How can a binder cover a patch of oily side chains while satisfying the polar groups scattered among them? That is the problem posed by this site on a ThiS family protein from Couchioplanes caeruleus, and the binder facing it is a nanobody.

Target sequence: MHIRLPGTLLHYVGHSDALIYDAGTVRDALSMLVQEYPPLGLVLLDPTGQVQRFHSLFLNGEQLRNDELDRSAAADDRLEVLTAIAGG

Starting nanobody: QVQLVESGGGLVQAGGSLRLSCVVSGSISGPNVGGWYRQAPGKQRELVAAINSNDRIYYVDSVKGRFTISKDNAKKTVYLQMNSLKPEDTADYFCNLLILEDAPREVWGQGTQVTVSS

Predicted structure:
Amino acid sequence: MHIRLPGTLLHYVGHSDALIYDAGTVRDALSMLVQEYPPLGLVLLDPTGQVQRFHSLFLNGEQLRNDELDRSAAADDRLEVLTAIAGG
Amino acid sequence: QVQLVESGGGLVQAGGSLRLSCVVSGSISGPNVGGWYRQAPGKQRELVAAINSNDRIYYVDSVKGRFTISKDNAKKTVYLQMNSLKPEDTADYFCNLLILEDAPREVWGQGTQVTVSS
Repeated sequence: MHIRLPGTLLHYVGHSDALIYDAGTVRDALSMLVQEYPPLGLVLLDPTGQVQRFHSLFLNGEQLRNDELDRSAAADDRLEVLTAIAGG
Repeated sequence: QVQLVESGGGLVQAGGSLRLSCVVSGSISGPNVGGWYRQAPGKQRELVAAINSNDRIYYVDSVKGRFTISKDNAKKTVYLQMNSLKPEDTADYFCNLLILEDAPREVWGQGTQVTVSS
């Protein structure tokens, strides 16, 4: 799975352009990402390990809900993280 | 508009301590992450420590147990207490604030030099 971050988060990955993880699910790929770059956990995840509500996740262009993170992931899948305007 | 001003850098002998301060001017509310970065000559800027608005904290491995990040919301200040300083800690230290309210944006300070002599 290929992960793309918004530009405001690139400092947490040292501006790496290759965020590629061999994961069985979207959740596993996000866990691998945060394990490789622990400070992303401060921005991406809440204290329970769920994605913070002000981010949106898109798998191959389809928006995922927080309850869909156990969907199967393939090597060519593309996950995009967008930081939306904060909603109450 | 939000601005950051760092202070507290200087020259110190190995084993010494410094406290960096980052004063935030302007209003911020909602989710944010305050952080300290450093850049040594010829090296890329690296994240040293960060603290989010829920008080979750990150440290890079090389400073764990020696550096402490904290904040004072009443004074709008982020601190980096640096103890047991080593020559390899020598760098320009930059305060950063990632604001996640409305449109996500970053604010950077101008930096404060820390020089640790042997």

All structures and binding outcomes here are computed predictions, not measurements. Numbering runs sequentially along each chain, and residues belong to the binder unless marked as the target's. Each step mutates the best design so far, within its binding loops CDR1, CDR2 and CDR3.

Problem: Y58 in CDR2 rests on target P38, P39 and L42, and L100 in CDR3 on target V43 and F54. How would you characterise the outcome of Y58S+L100I?

Solution: Predicted binding is impaired, and no reliable pose emerges. Losing the ring that covers a nonpolar stretch of helix is a plausible cause, though isoleucine may contribute.

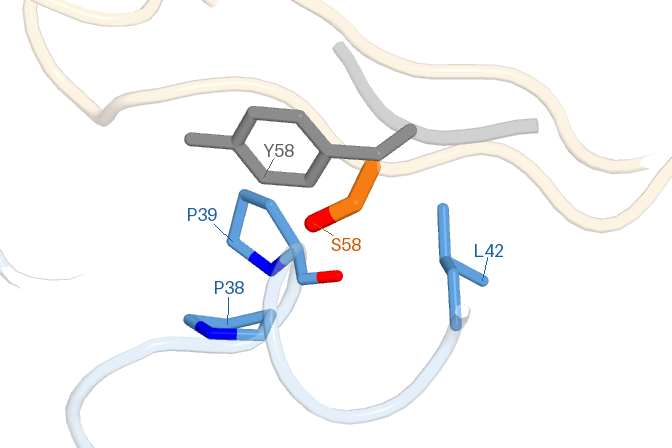
Y58S beside target P38, P39 and L42, with the old side chain gray, the new one orange and target residues blue. The close-ups each come from a single predicted structure, whose polar contacts are dashed; a bond that most other predictions lack is treated as absent in the text.

Problem: L100 meets target V43 and F54, while E106 in CDR3 hydrogen-bonds to target H11. Would switching to L100W+E106K improve the design?

Solution: No, it is a large predicted setback, with no dependable placement on the target. Tryptophan's bulk, the charge reversal or both could be responsible.

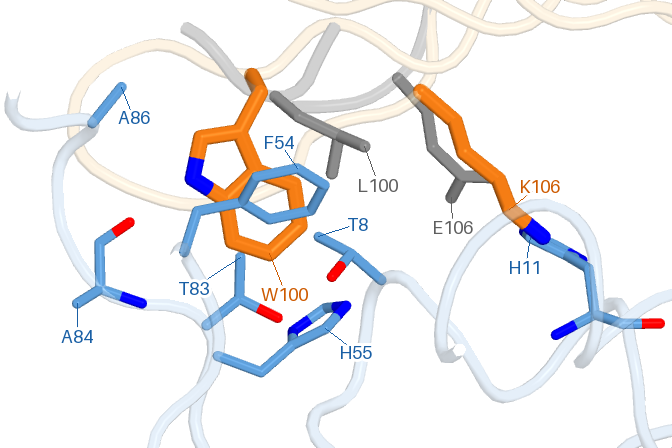
L100W+E106K laid onto the earlier design's pose, near target T8, H11, F54, H55 and T83.

Problem: R56 in CDR2 hydrogen-bonds to the backbone of target G41 and L45, and Y58 covers target P38, P39 and L42. Is R56Q+Y58T positive, negative or null for affinity?

Solution: Negative, as predicted here. The pose is uncertain, but these shorter side chains may fail to reach the old partners.

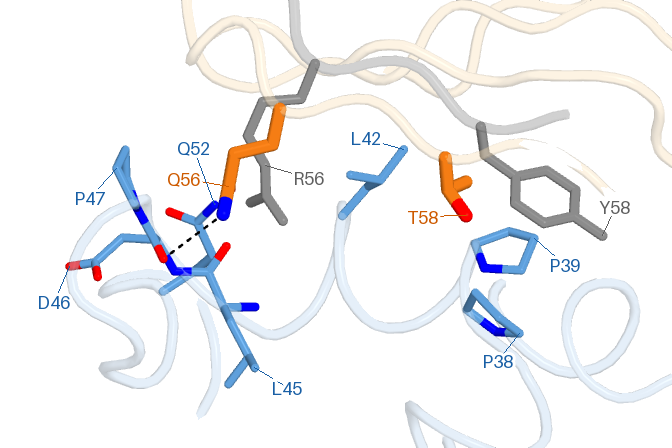
R56Q+Y58T near target P38, P39, L42 and L45.

Problem: Y58 lies against target P38, P39 and L42. In CDR3, E101 grazes target A86, D102 target A84 through A86, and R105 target T8. Would Y58A+E101L+D102N+R105K hurt the binder's grip?

Solution: Yes, binding is expected to weaken, and no trustworthy pose results. Every variant with a small residue at 58 has fared worse, suggesting that the ring matters, although none tests it alone.

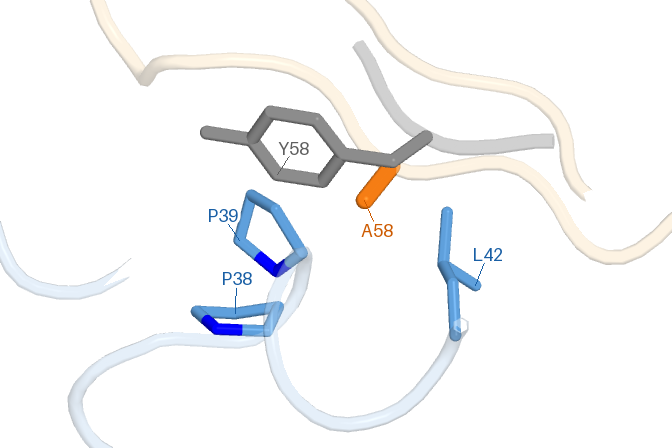
Y58A beside target P38, P39 and L42.

Problem: P31 in CDR1 leans on target F54, and D102 skims target A84 through A86. What does P31Y+D102K do to binding?

Solution: It greatly strengthens predicted binding, and both mutations carry forward. Y31 keeps the contact with target F54, lies against target Q52, and hydrogen-bonds to both that glutamine and the backbone of target L42. K102 only brushes target A86. Elsewhere, E101 settles against target F54, and R56 loses its bond to target L45. Tyrosine seems the likelier contributor, since its ring and hydroxyl suit a spot mixing aromatic and polar groups, but the two mutations are not separated.

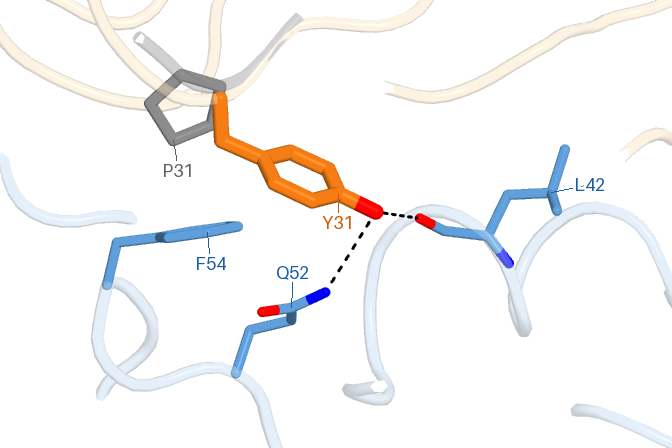
P31Y beside target L42, Q52 and F54.

Problem: Y31 engages target L42, Q52 and F54, and Y58 covers target P38, P39 and L42. N54 in CDR2 grazes target P47, as K102 does target A86. What happens to affinity with Y31M+N54R+Y58W+K102I?

Solution: Computed affinity falls sharply. M31 still meets target F54 but lacks the hydroxyl for either hydrogen bond, which may explain the fall. W58 keeps tyrosine's partners, R54 finds no lasting contact, and I102 stays peripheral.

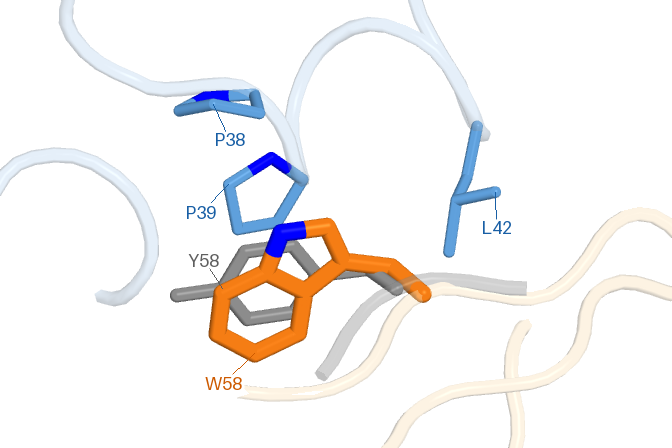
Y58W beside target P38, P39 and L42.

Problem: A50 in CDR2 just reaches target Y12 and L42, and L100 sits on target V43 and F54. How would you characterise A50V+L100F?

Solution: Modelled binding is impaired. F100 adds target H55 and T83 to leucine's partners, while V50 makes only light contact. Meanwhile, framework L47 loses its packing with target Y12, Y58 with target L42, and E101 with target F54. The larger side chains may gain locally at the expense of the wider fit.

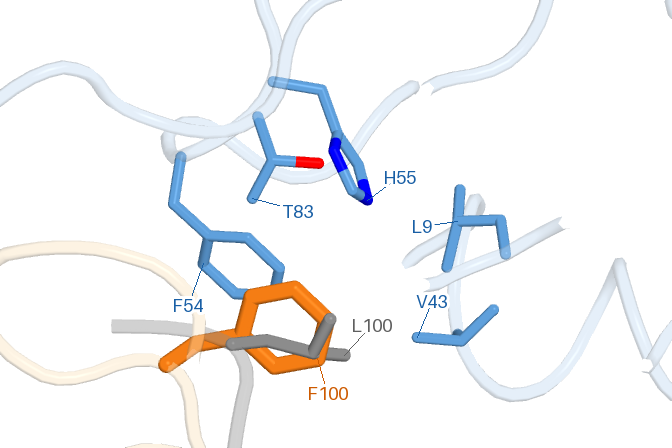
L100F among target L9, V43, F54, H55 and T83.

Problem: A50 grazes target Y12 and L42, Y58 covers target P38, P39 and L42, and L100 and E101 share target F54. Would adopting A50V+Y58W+L100F+E101P improve on the best design so far?

Solution: Yes, it is a predicted improvement, and all four mutations are kept. V50 now presses on target Y12 and L42, and F100 spans target V43, F54, H55 and T83. W58 rests on target P39, P101 touches the target only lightly, and E106 loses its hydrogen bond.

Compared with the previous step, adding Y58W+E101P turns a loss into a gain. Proline may stiffen CDR3 in a shape that suits F100, or tryptophan may seat CDR2 better. A mutation's value can depend on its company.

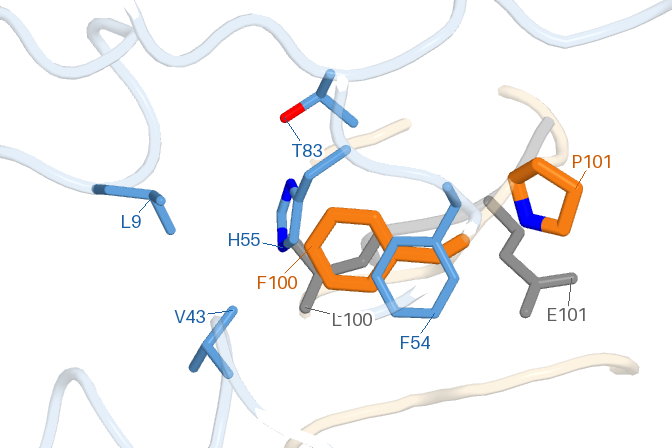
L100F+E101P near target L9, V43, F54, H55 and T83.

Problem: In CDR3, L98 contacts target Y12 and V43, while A103 has no regular partner. Is L98V+A103E positive, negative or null?

Solution: Positive, by prediction, and this becomes the best design so far. V98 merely grazes target Y12, and E103 target A86, so their own contacts do not explain the gain. However, E106 regains its hydrogen bond to target H11, perhaps because the loop settles differently.

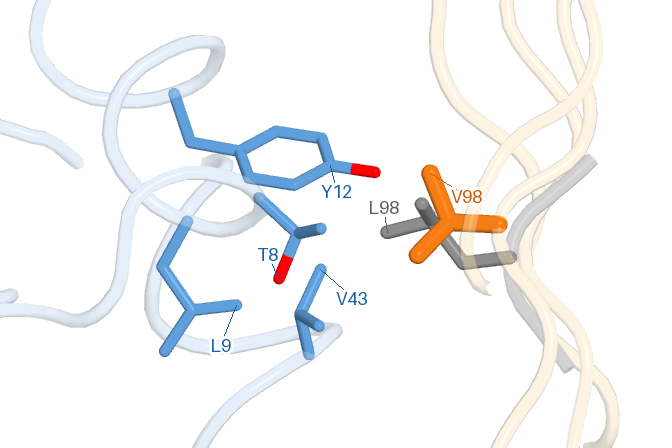
L98V near target T8, L9, Y12 and V43.

Problem: F100 spans target V43, F54, H55 and T83, and P101 now rests on target F54. Would F100W+P101M hurt the grip?

Solution: Yes, predicted binding weakens greatly. W100 loses target T83, and M101 has no stable contact. Both variants with tryptophan at 100 fare badly, so it may be too bulky, though losing proline's rigidity could also matter here.

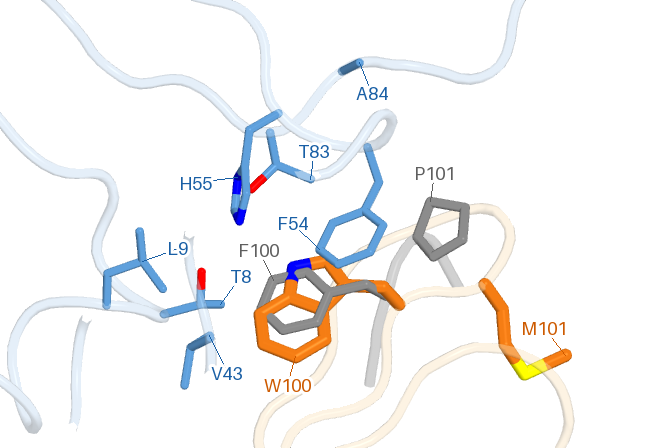
F100W+P101M near target V43, F54, H55 and T83.

Problem: In CDR2, N52 lies against target L42 and hydrogen-bonds to its backbone, while I57 skims the same residue. What does N52T+I57P do to binding?

Solution: It weakens modelled binding. T52 keeps the packing without the bond, P57 remains marginal, and Y31 lets go of target Q52. Threonine may be too short to bond here, or proline may distort the loop.

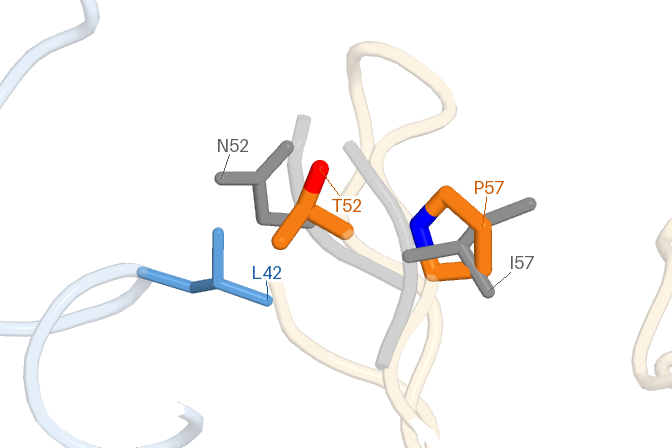
N52T+I57P beside target L42.

Problem: R105 has no persistent partner, while E106 touches target T8 and hydrogen-bonds to target H11. What happens to affinity with R105L+E106Q?

Solution: Predicted affinity falls steeply, even though L105 gains target T8 and I85 and Q106 keeps the hydrogen bond. The contacts offer little explanation. Glutamate's charge or its contact with target T8 may matter, or arginine may support the loop.

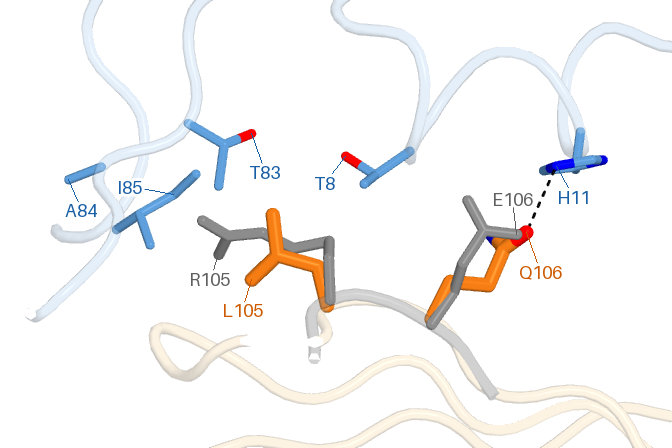
R105L+E106Q near target T8, H11 and I85.

Problem: F100 covers target V43, F54, H55 and T83, and E106 bonds to target H11. How would you characterise F100N+E106D?

Solution: Computed binding is severely impaired, with no credible pose. Asparagine is probably a poor match for a largely nonpolar patch, and aspartate keeps the charge but may lack the reach.

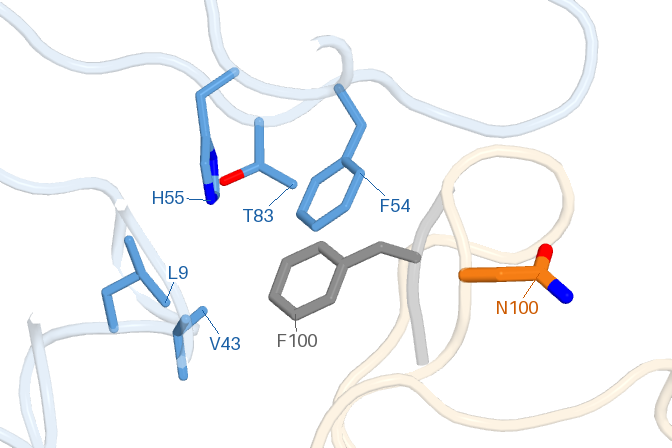
F100N among target L9, V43, F54, H55 and T83.

Problem: W58 sits on target P39, and P101 on target F54. Would moving to W58Y+P101G be an improvement?

Solution: No, a large setback is predicted. Y58 meets target P38 and P39, but G101 makes no lasting contact, and E106 loses its packing against target H11. Since tyrosine serves in earlier designs, a loop loosened by glycine is a tempting explanation, though either mutation could be responsible.

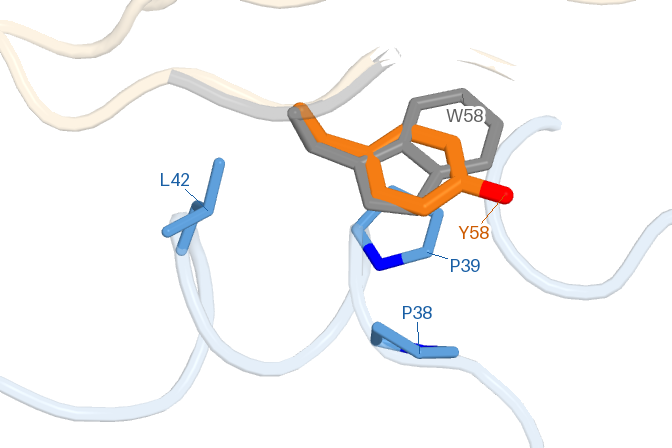
W58Y beside target P38, P39 and L42.

Problem: V33 in CDR1 shares target V43 with F100, which also covers target F54, H55 and T83. Is V33A+F100M positive, negative or null?

Solution: Strongly negative for predicted affinity. A33 scarcely reaches the target, M100 retains only target F54, and Y31 loses both hydrogen bonds. Thinning the nonpolar centre may unsettle the polar contacts nearby.

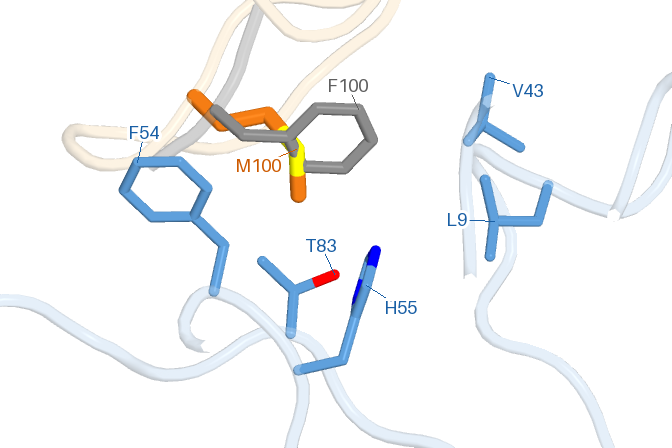
F100M among target L9, V43, F54, H55 and T83.

Problem: Y31 bonds to target L42 and Q52, W58 meets target P39, F100 covers the patch around target F54, and R105 has no steady partner. Would Y31P+W58Y+F100L+R105S hurt the grip?

Solution: Yes, binding is expected to weaken greatly, and the pose becomes unreliable. Three positions revert to their starting residues, presumably giving up both tyrosine's hydrogen bonds and phenylalanine's broad coverage.

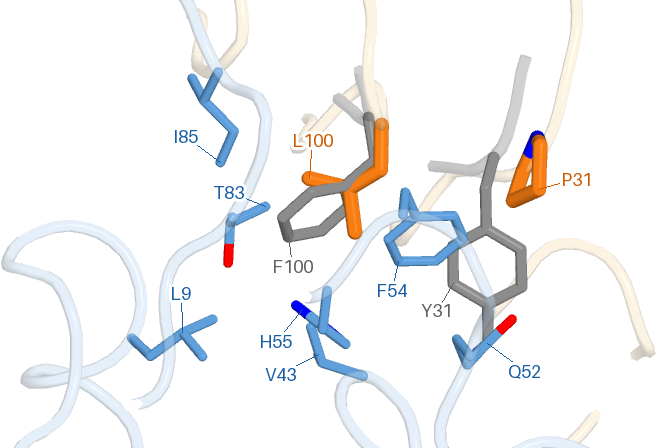
Y31P+F100L near target V43, Q52, F54, H55 and T83.

The best design overall comes from the L98V+A103E step and carries P31Y+A50V+Y58W+L98V+L100F+E101P+D102K+A103E. It is predicted to bind far better than the start, with a confidently modelled interface.

Final sequence: QVQLVESGGGLVQAGGSLRLSCVVSGSISGYNVGGWYRQAPGKQRELVAVINSNDRIWYVDSVKGRFTISKDNAKKTVYLQMNSLKPEDTADYFCNLVIFPKEPREVWGQGTQVTVSS

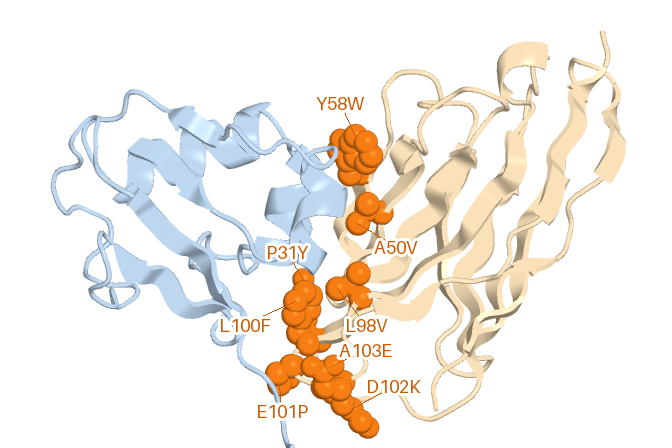
The whole final complex, with the target pale blue, the binder pale orange and side chains that differ from the start as orange spheres.

Against this target, the predictions favor aromatic packing supported by well-placed hydrogen bonds, although no mutation is tested alone. Tyrosine at 31 joins target F54, Q52 and the L42 backbone. Phenylalanine at 100 covers target V43, F54, H55 and T83, and is favored in the company of proline at 101 and tryptophan at 58, which lies over target P39. Compact nonpolar valines at 33 and 50 meet target V43 and Y12, respectively. Asparagine at 52 bonds to the backbone of target L42, and glutamate at 106 bonds to target H11, which framework Y37 and W108 also touch.

The predictions disfavor variants that put a small residue at 58, remove the tyrosine at 31 or proline at 101, replace N52 or E106, or trade F100 for something bulkier, more flexible or polar. They favor a good fit across the whole site over extra contacts at any one position.